The antibody Fv studied here covers a largely helical surface of a GGDEF domain-containing protein from Spiroplasma, where basic side chains lie beside a hydrophobic patch and stretches of strand. All structures and outcomes described are computed predictions, not measurements.

Target: MMDNNTLLLIDKNYRGNLNVSLLVIRKIVSYALRDMTEQFFADQIKCRIYEDNFLHIFVSGKVLQAENLPVLAQELYDAIKKELDYTLKIKPKNININFHH

Starting Fv: VH: QVQLQESGPGLVKPSETLSLTCAVSGYSVTGGYYWGWIRQPPGKGLEWIGSIYNGEDTDYNPSLKSRVTISVDTSKNQFSLKLSSVTAADTAVYYCAGTGRYLFAFDNWGQGTLVTVSS VL: QSVLTQPPSVSAAPGQKVTISCSGSSSNVGLLAVSWYQQLPGTAPKLLIYDNSKRPSGIPDRFSGSKSGTSATLGITGLQTGDEADYYCGTDDSSGAAVFGGGTKLEIK

Computed backbone of the complex, before any changes:
């Protein structure tokens, strides 16, 4: 179970720290995958912060169309990375894609 | 096209539980949308009550959190609101709405249903 | 008091232009995408603008949106009597809560 109230530091300046909840991150990840629903059904999205403010993202889901799994994984990875950069200007430390039956 | 329709009693007595259901058509309640409840007291603005994601993960307005439960019935493709211990201050038009086509935007709204809290 | 601040009302004549402001903070308008909603009398809100400046299909280009810093603006040109409505800005805050402005009544005089 994710702790959506956990905060990620995304900006630090003279006025203080700007943090976002992991709920915001998960909404962005879910949105990033919106155009891939014919290929992949994401049934679980987890976000964790490890030491030193490192964001890790874990996506589990079912492959709906048979295809090259490494290519699909790269496409999901790129979509998530792109949307996080666009929305918050952040880079996750790791994005893990898990396919199941 | 995604369509939303609220249903439930229009009159609720003080201290009882307000209970509403939103029927979703054209899309699965577990299909990746955030499904929300928003209310509008007569003559006033919009207040977000809470949302549910993918049938399980809830987030509630902090000012209402102790009284709110949002849930999903996947077999009927519906989501629901329960607001306990109501007072006259809970009189409002209640909307169900969804966000999923556009990030951080409610792009689909029900027509709204007036709920009056009165003795 | 609403989380996002809008003027209570604005007015203009048919054919003119109006702008409606939405003032927030670095944890909401300054961070996350702003949306705008039109609420015609007796109806549900309708999405006009998403992602600060983009229009859903079916929304005419006389509706526009922009954002600078912690403030967002809805612009409406070529005003018609059918534009008389309440207008709300909305976004998420950094906690993931949805927040709205207090609404602006547009009067066409």
């Amino acid at each position: 179970m994710m702790d959506n109230n956990t905060l990620l530091l995304i900006d630090k300046n003279y006025r203080g720290n700007l943090n976002v909840s992991l709920l915001v991150i998960r909404k962005i990840v879910s949105y990033a995958l919106r155009d891939m629903t014919e290929q992949f059904f994401a049934d679980q999205i987890k976000c964790r912060i490890y030491e030193d403010n490192f964001l890790h993202i874990f996506v589990s889901g079912k492959v709906l169309q048979a295809e090259n799994l490494p290519v699909l994984a790269q496409e999901l990875y790129d979509a998530i990375k792109k949307e996080l950069d666009y929305t918050l200007k952040i880079k996750p430390k790791n994005i893990n894609i898990n396919f199941h039956h | 096209q995604v369509q939303l329709q609220e249903s439930g009693p229009g009159l609720v007595k003080p201290s009882e539980t307000l209970s509403l259901t939103c029927a979703v058509s054209g899309y699965s309640v577990t299909g990746g949308y955030y499904w929300g409840w928003i209310r509008q007291p007569p003559g006033k603005g919009l207040e977000w009550i809470g949302s549910i994601y993918n049938g399980e993960d809830t987030d509630y307005n902090p000012s209402l959190k102790s009284r709110v439960t949002i849930s999903v019935d996947t077999s009927k493709n519906q989501f629901s609101l329960k607001l306990s211990s109501v007072t006259a201050a809970d009189t409002a038009v209640y909307y169900c709405a969804g966000t999923g086509r556009y990030l951080f935007a409610f792009d689909n709204w029900g027509q709204g249903t007036l709920v009056t809290v009165s003795s | 008091q609403s989380v996002l601040t809008q003027p209570p009302s604005v007015s203009a004549a048919p054919g003119q232009k109006v702008t409606i402001s939405c003032s927030g903070s670095s944890s909401n308008v300054g961070l996350l995408a702003v949306s705008w909603y039109q609420q015609l009398p007796g109806t549900a809100p309708k999405l006009l603008i998403y992602d600060n400046s983009k229009r859903p299909s079916g929304i005419p280009d006389r509706f526009s949106g922009s954002k600078s810093g912690t403030s967002a603006t809805l612009g409406i040109t070529g005003l018609q009597t059918g534009d008389e409505a309440d207008y709300y800005c909305g976004t998420d805050d950094s906690s993931g809560a949805a927040v709205f402005g207090g609404g602006t009544k547009l009067e066409i005089k």

Binder residues are marked HC (heavy chain) or LC (light chain), and unmarked residues are the target's. Numbering runs sequentially along each chain.

At the outset, HC D57 forms a salt bridge with R26, and LC D92 with K27. LC L31 and LC L32 cover I10, V24 and L88, while CDR-L3 hydrogen-bonds to N19 and S21. Each mutant is made from and compared with the reference, the best design so far.

HC L103->G, in CDR-H3, is predicted to be neutral. Glycine gives up the leucine's packing against I28 and only grazes Y31, and hydrogen bonds to S30 and Y86 disappear elsewhere. These contacts appear dispensable, and the starting design remains the reference.

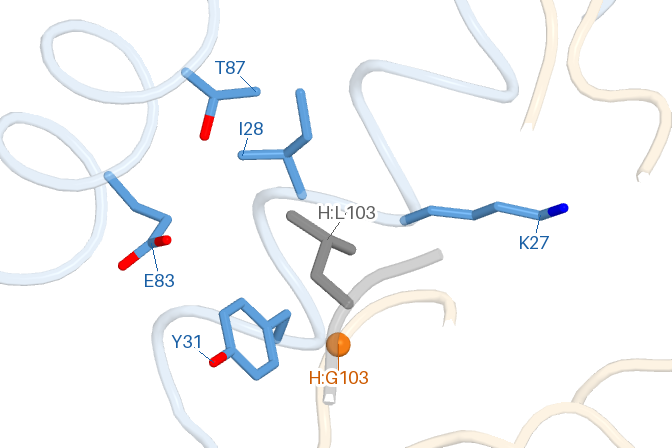
HC L103->G near I28 and Y31, with the old side chain gray, the new one orange and target residues blue. Dashes in these pictures mark polar contacts in a single prediction; the text counts only contacts that most of the models share.

With HC T30->S and LC G96->W, the mutant is expected to be a far weaker binder. HC T30 only brushed F41, whereas the backbone of LC G96 hydrogen-bonded to K27. Tryptophan may crowd that site, but the mutant cannot be placed reliably on the target.

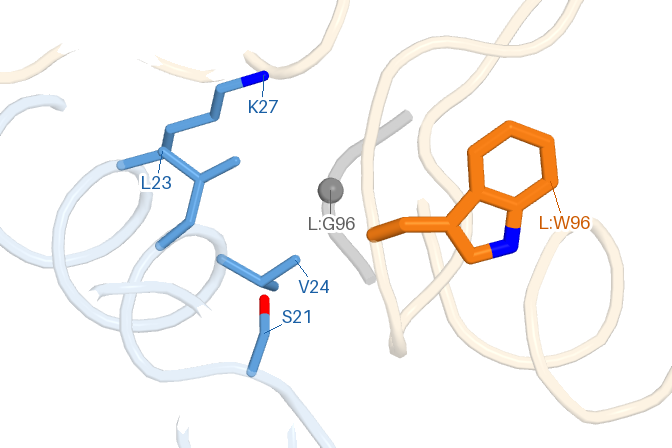
LC G96->W beside S21, L23, V24 and K27.

Combining HC L103->E with LC L31->I comes out level in the prediction. The glutamate keeps contact with Y31 and hydrogen-bonds to T87, a gain perhaps offset by repulsion from E83. The isoleucine trades I10 and L88 for L18, another hydrophobic partner.

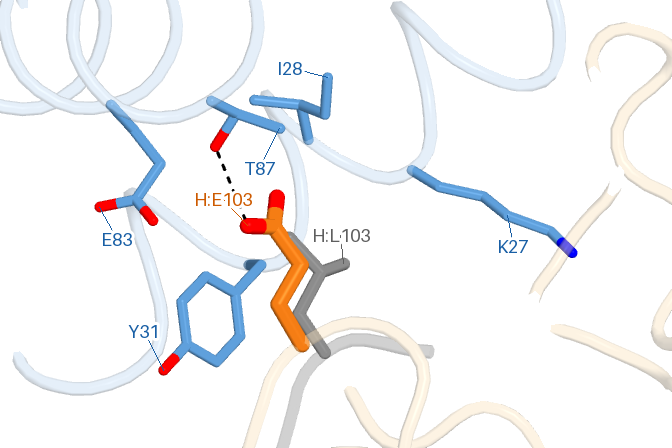
HC L103->E with Y31, E83 and T87.

LC L32->Q and LC S94->F together are predicted to destabilize the complex severely. The leucine rested on V24, and the serine hydrogen-bonded to N19 and S21. No dependable structure emerges, so polarity at a hydrophobic contact and bulk against the strand are only possible causes.

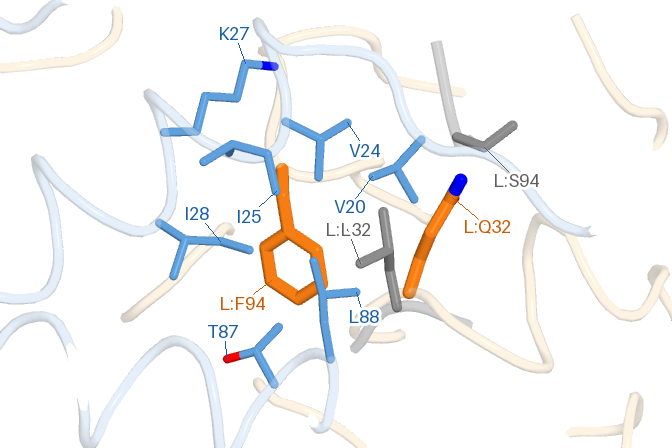
LC S94->F and LC L32->Q overlaid on the reference pose, near V20 and V24.

The pair HC D57->E and LC L31->Q comes out far behind in the prediction. Glutamate retains the R26 salt bridge but loses the hydrogen bond to N4. Glutamine brings a polar amide among I10, L18 and L88, where shedding water is probably costly. Either change could be responsible.

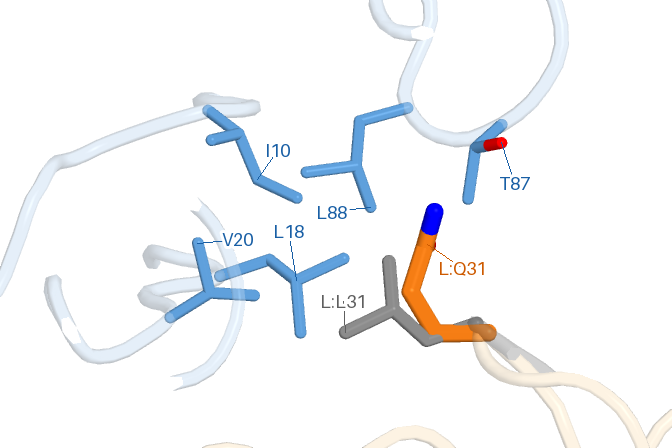
LC L31->Q among I10, L18 and L88.

HC L103->Y with LC G96->E is predicted to be strongly deleterious. The original residues met I28, Y31 and K27, but the new arrangement is too uncertain to read. One possibility is that CDR-L3 has little room for a side chain in place of its glycine.

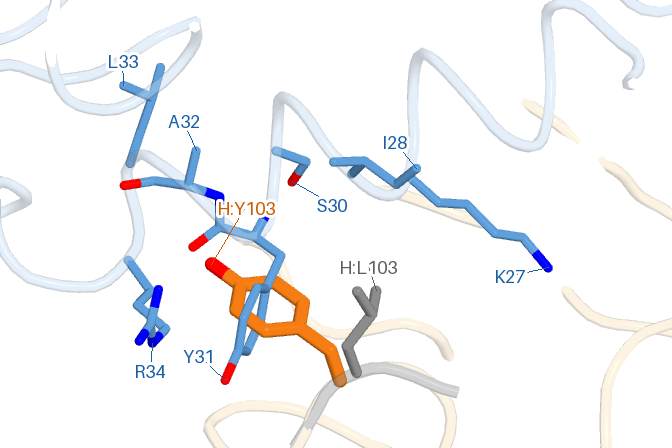
HC L103->Y overlaid on the reference pose, near I28, Y31 and R34.

A mutant carrying HC D59->E and LC G96->Q is expected to be a weaker binder. The glutamate stays against L23 and adds a salt bridge to K27. However, the backbone hydrogen bonds from LC position 96 to K27 and from LC S95 to S21 are lost, suggesting that a disturbed loop outweighs the new charge pair.

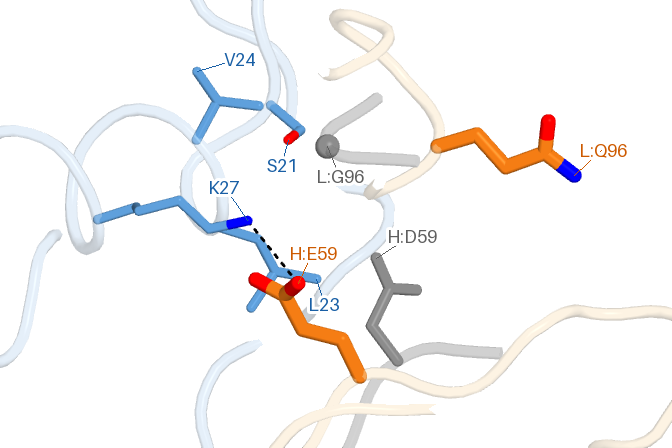
LC G96->Q and HC D59->E around S21, L23 and K27.

HC Y34->D plus HC G55->A comes out ahead in the prediction. The tyrosine lay against K27, while the aspartate sits at the fringe of R26 and K27, and HC Y53 shifts from S30 to L23 and K27. Negative charge plausibly suits this basic pair, although the alanine, which has no lasting target contact, could help by shaping its loop. Both substitutions enter the reference.

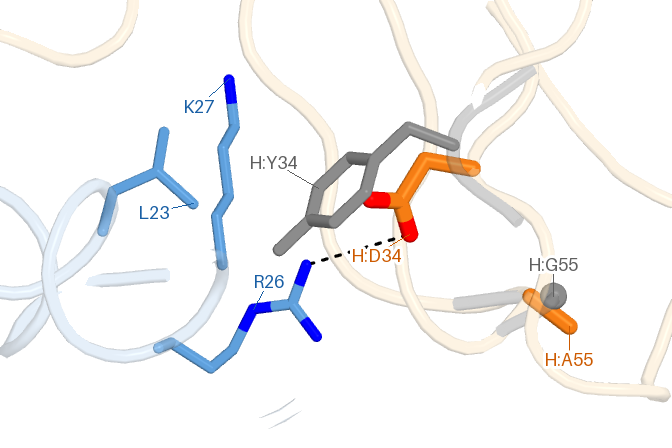
HC Y34->D and HC G55->A with L23, R26 and K27.

Together, HC N54->Y and LC S26->T are predicted to be neutral. Tyrosine exchanges a hydrogen bond to R26 for one to the A42 backbone and leans on D43, while HC Y53 leaves L23 and K27. Gains and losses seem to cancel. The threonine, like the serine, only skims L18.

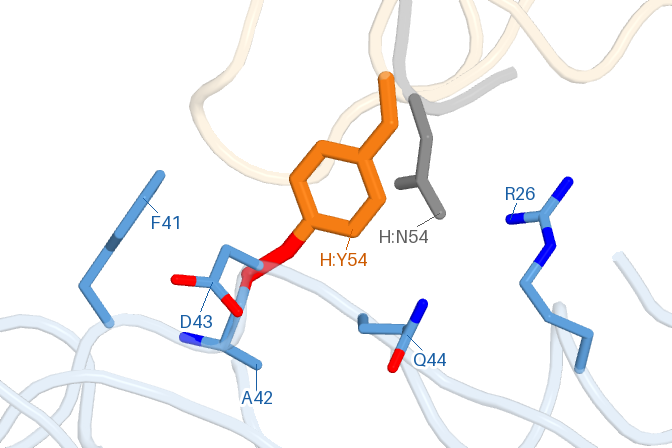
HC N54->Y near R26, A42 and D43.

On its own, LC L31->F is predicted to destabilize the complex greatly. The ring keeps I10, L18 and L88 and also reaches V20, but LC S94 loses a backbone hydrogen bond to S21. The larger side chain may strain the neighboring loop: touching more of the target need not mean fitting it better.

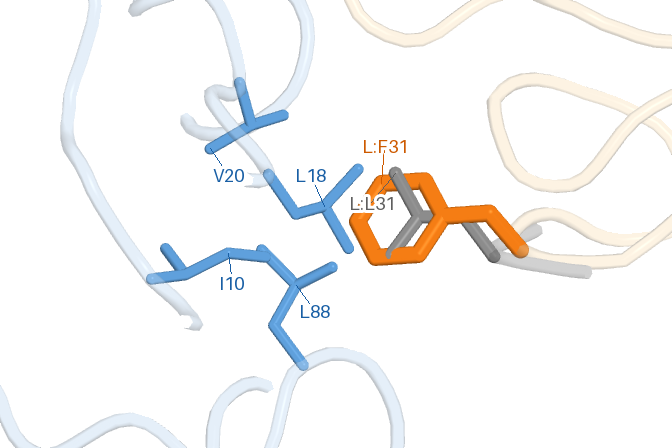
LC L31->F among I10, L18, V20 and L88.

LC L31->G combined with LC D92->Y falls far behind in the prediction. Glycine abandons I10, L18 and L88. Tyrosine replaces the salt bridge to K27 with packing, and HC D34 pairs with that lysine instead. Uncovering the hydrophobic patch is a likely cost, though the tyrosine may contribute.

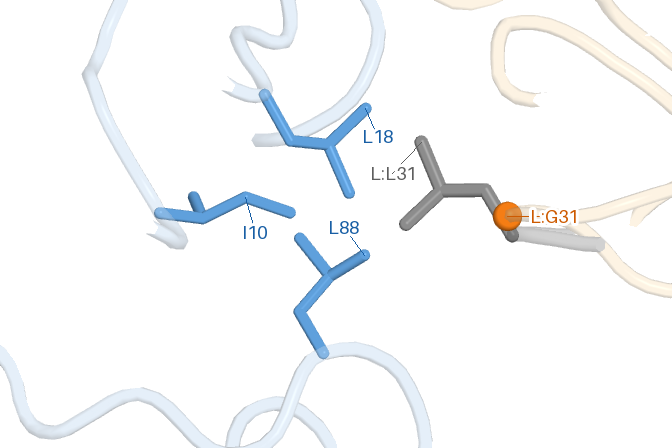
LC L31->G with I10, L18 and L88.

Making HC F104->Y and LC L31->R is expected to give a much weaker binder. The phenylalanine lay against K27 and the leucine in the hydrophobic patch. Arginine seems ill suited to that patch, but without a trustworthy structure the added hydroxyl cannot be cleared.

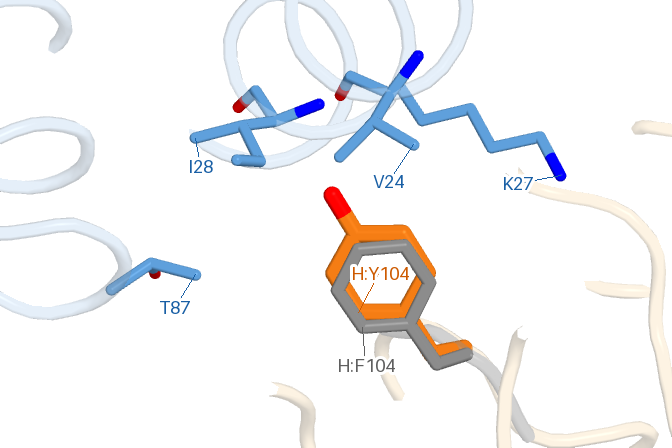
HC F104->Y overlaid on the reference pose, near V24, K27 and I28.

The adjacent substitutions LC S94->N and LC S95->K are predicted to be beneficial. Asparagine preserves hydrogen bonds to the backbones of N19 and S21 and moves its packing from V20 to N19. Lysine binds S21 through its backbone, as serine did. These small differences do not clearly explain the gain. Both substitutions are carried forward.

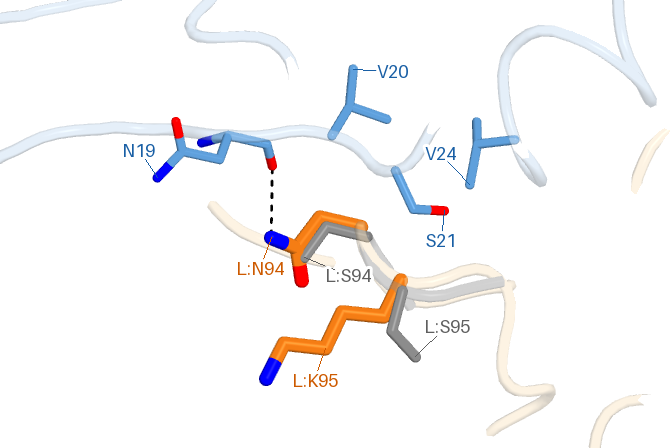
LC S94->N and LC S95->K along N19, V20 and S21.

HC T58->Y leaves predicted binding essentially unchanged. Neither residue holds a contact with the target, so the ring appears to have nothing to add.

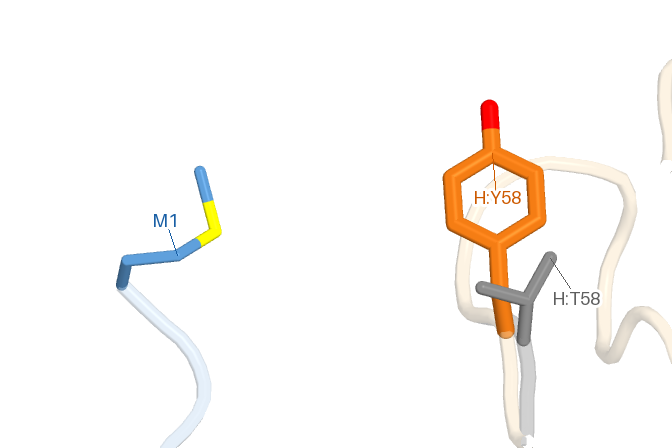
HC T58->Y, shown with the target's M1.

For HC Y53->T, the prediction is neutral. Threonine loses the packing on L23 and K27 and the hydrogen bond to K27, but HC D59 gains a salt bridge to that lysine, which may compensate.

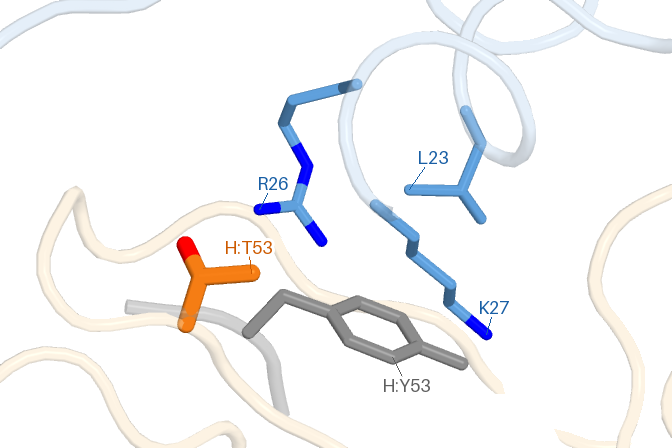
HC Y53->T near L23, R26 and K27.

HC Y53->V with HC G100->A comes out even with the reference in the prediction. Valine touches L23 and K27 without the hydrogen bond, and alanine, like glycine, hardly reaches Y31. New salt bridges from HC E56 to R26 and HC D59 to K27 may make up the difference. The reference keeps its tyrosine and glycine.

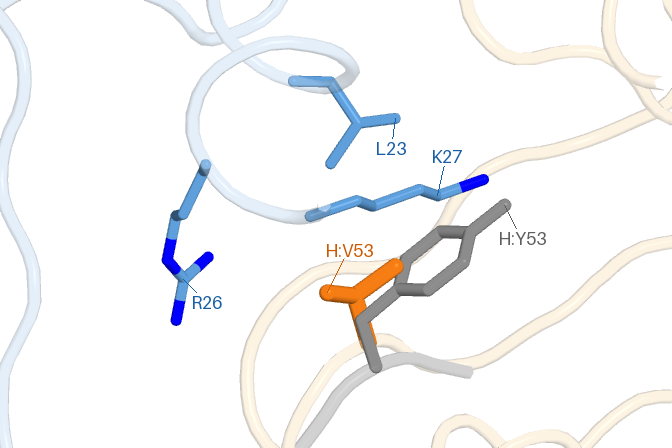
HC Y53->V beside L23, R26 and K27.

The single substitution LC D92->L is predicted to stabilize the complex. Leucine gives up the salt bridge and packs against K27, while HC D34 now pairs with both R26 and K27. Lysine has a hydrocarbon stem as well as a charged tip, and this arrangement probably serves both. The mutant becomes the reference.

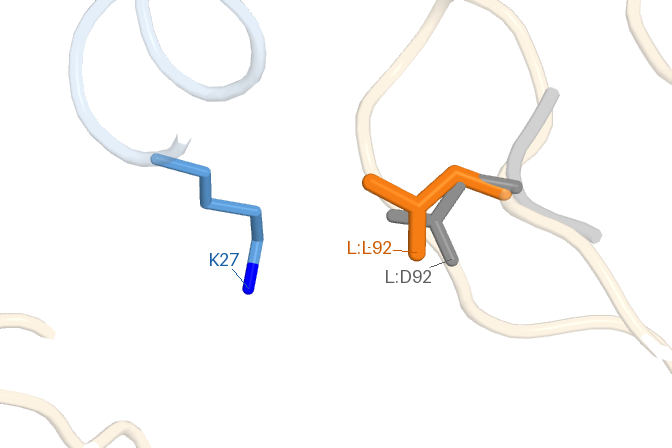
LC D92->L next to K27.

HC L103->M together with LC L32->Y is predicted to be highly deleterious. Methionine keeps Y31 and swaps T87 for E83, while tyrosine extends from V24 to T87 and L88. Meanwhile LC L31 loses L88, HC D34 its salt bridge to K27, and LC D51 its hydrogen bond to Y86. Since HC position 103 has tolerated other changes, crowding by the tyrosine is the likelier cause.

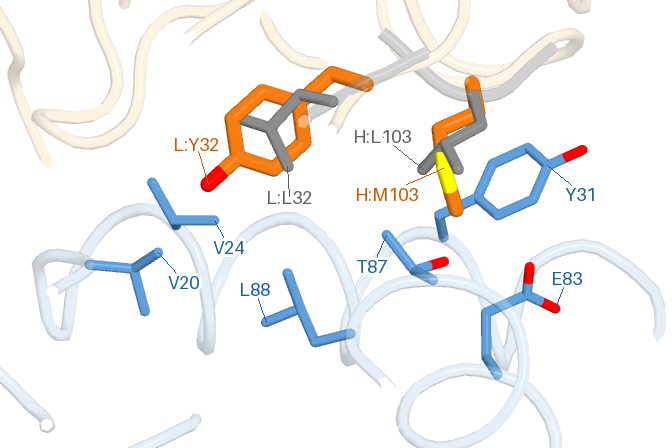
HC L103->M and LC L32->Y with V24, Y31, E83, T87 and L88.

The best design overall carries HC Y34->D, HC G55->A, LC D92->L, LC S94->N and LC S95->K. Its interface is modelled with confidence, and it is expected to be a far stronger binder than the starting Fv.

Final Fv: VH: QVQLQESGPGLVKPSETLSLTCAVSGYSVTGGYDWGWIRQPPGKGLEWIGSIYNAEDTDYNPSLKSRVTISVDTSKNQFSLKLSSVTAADTAVYYCAGTGRYLFAFDNWGQGTLVTVSS VL: QSVLTQPPSVSAAPGQKVTISCSGSSSNVGLLAVSWYQQLPGTAPKLLIYDNSKRPSGIPDRFSGSKSGTSATLGITGLQTGDEADYYCGTLDNKGAAVFGGGTKLEIK

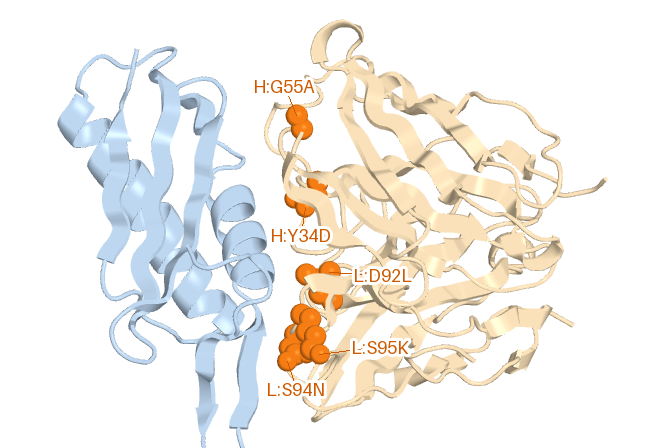
The final complex, with the target pale blue, the binder pale orange and the substituted side chains as orange spheres.

Against this target, the predictions favor meeting R26 and K27 with acidic side chains at HC positions 34, 57 and 59, and laying a leucine at LC position 92 alongside K27. The patch of I10, L18 and L88 suits a medium aliphatic residue, leucine or isoleucine, at LC position 31, with leucine at LC position 32 covering V24. CDR-L3 should keep its hydrogen bonds to N19 and S21, with LC N94 and LC K95 favored as a pair. HC positions 53, 54, 58 and 103 are more forgiving.

The clearest thing to avoid is phenylalanine at LC position 31. The predictions also disfavor glycine or polar residues there, phenylalanine at LC position 94, and the tested replacements of LC L32 and LC G96, although each of these was seen only alongside a second substitution.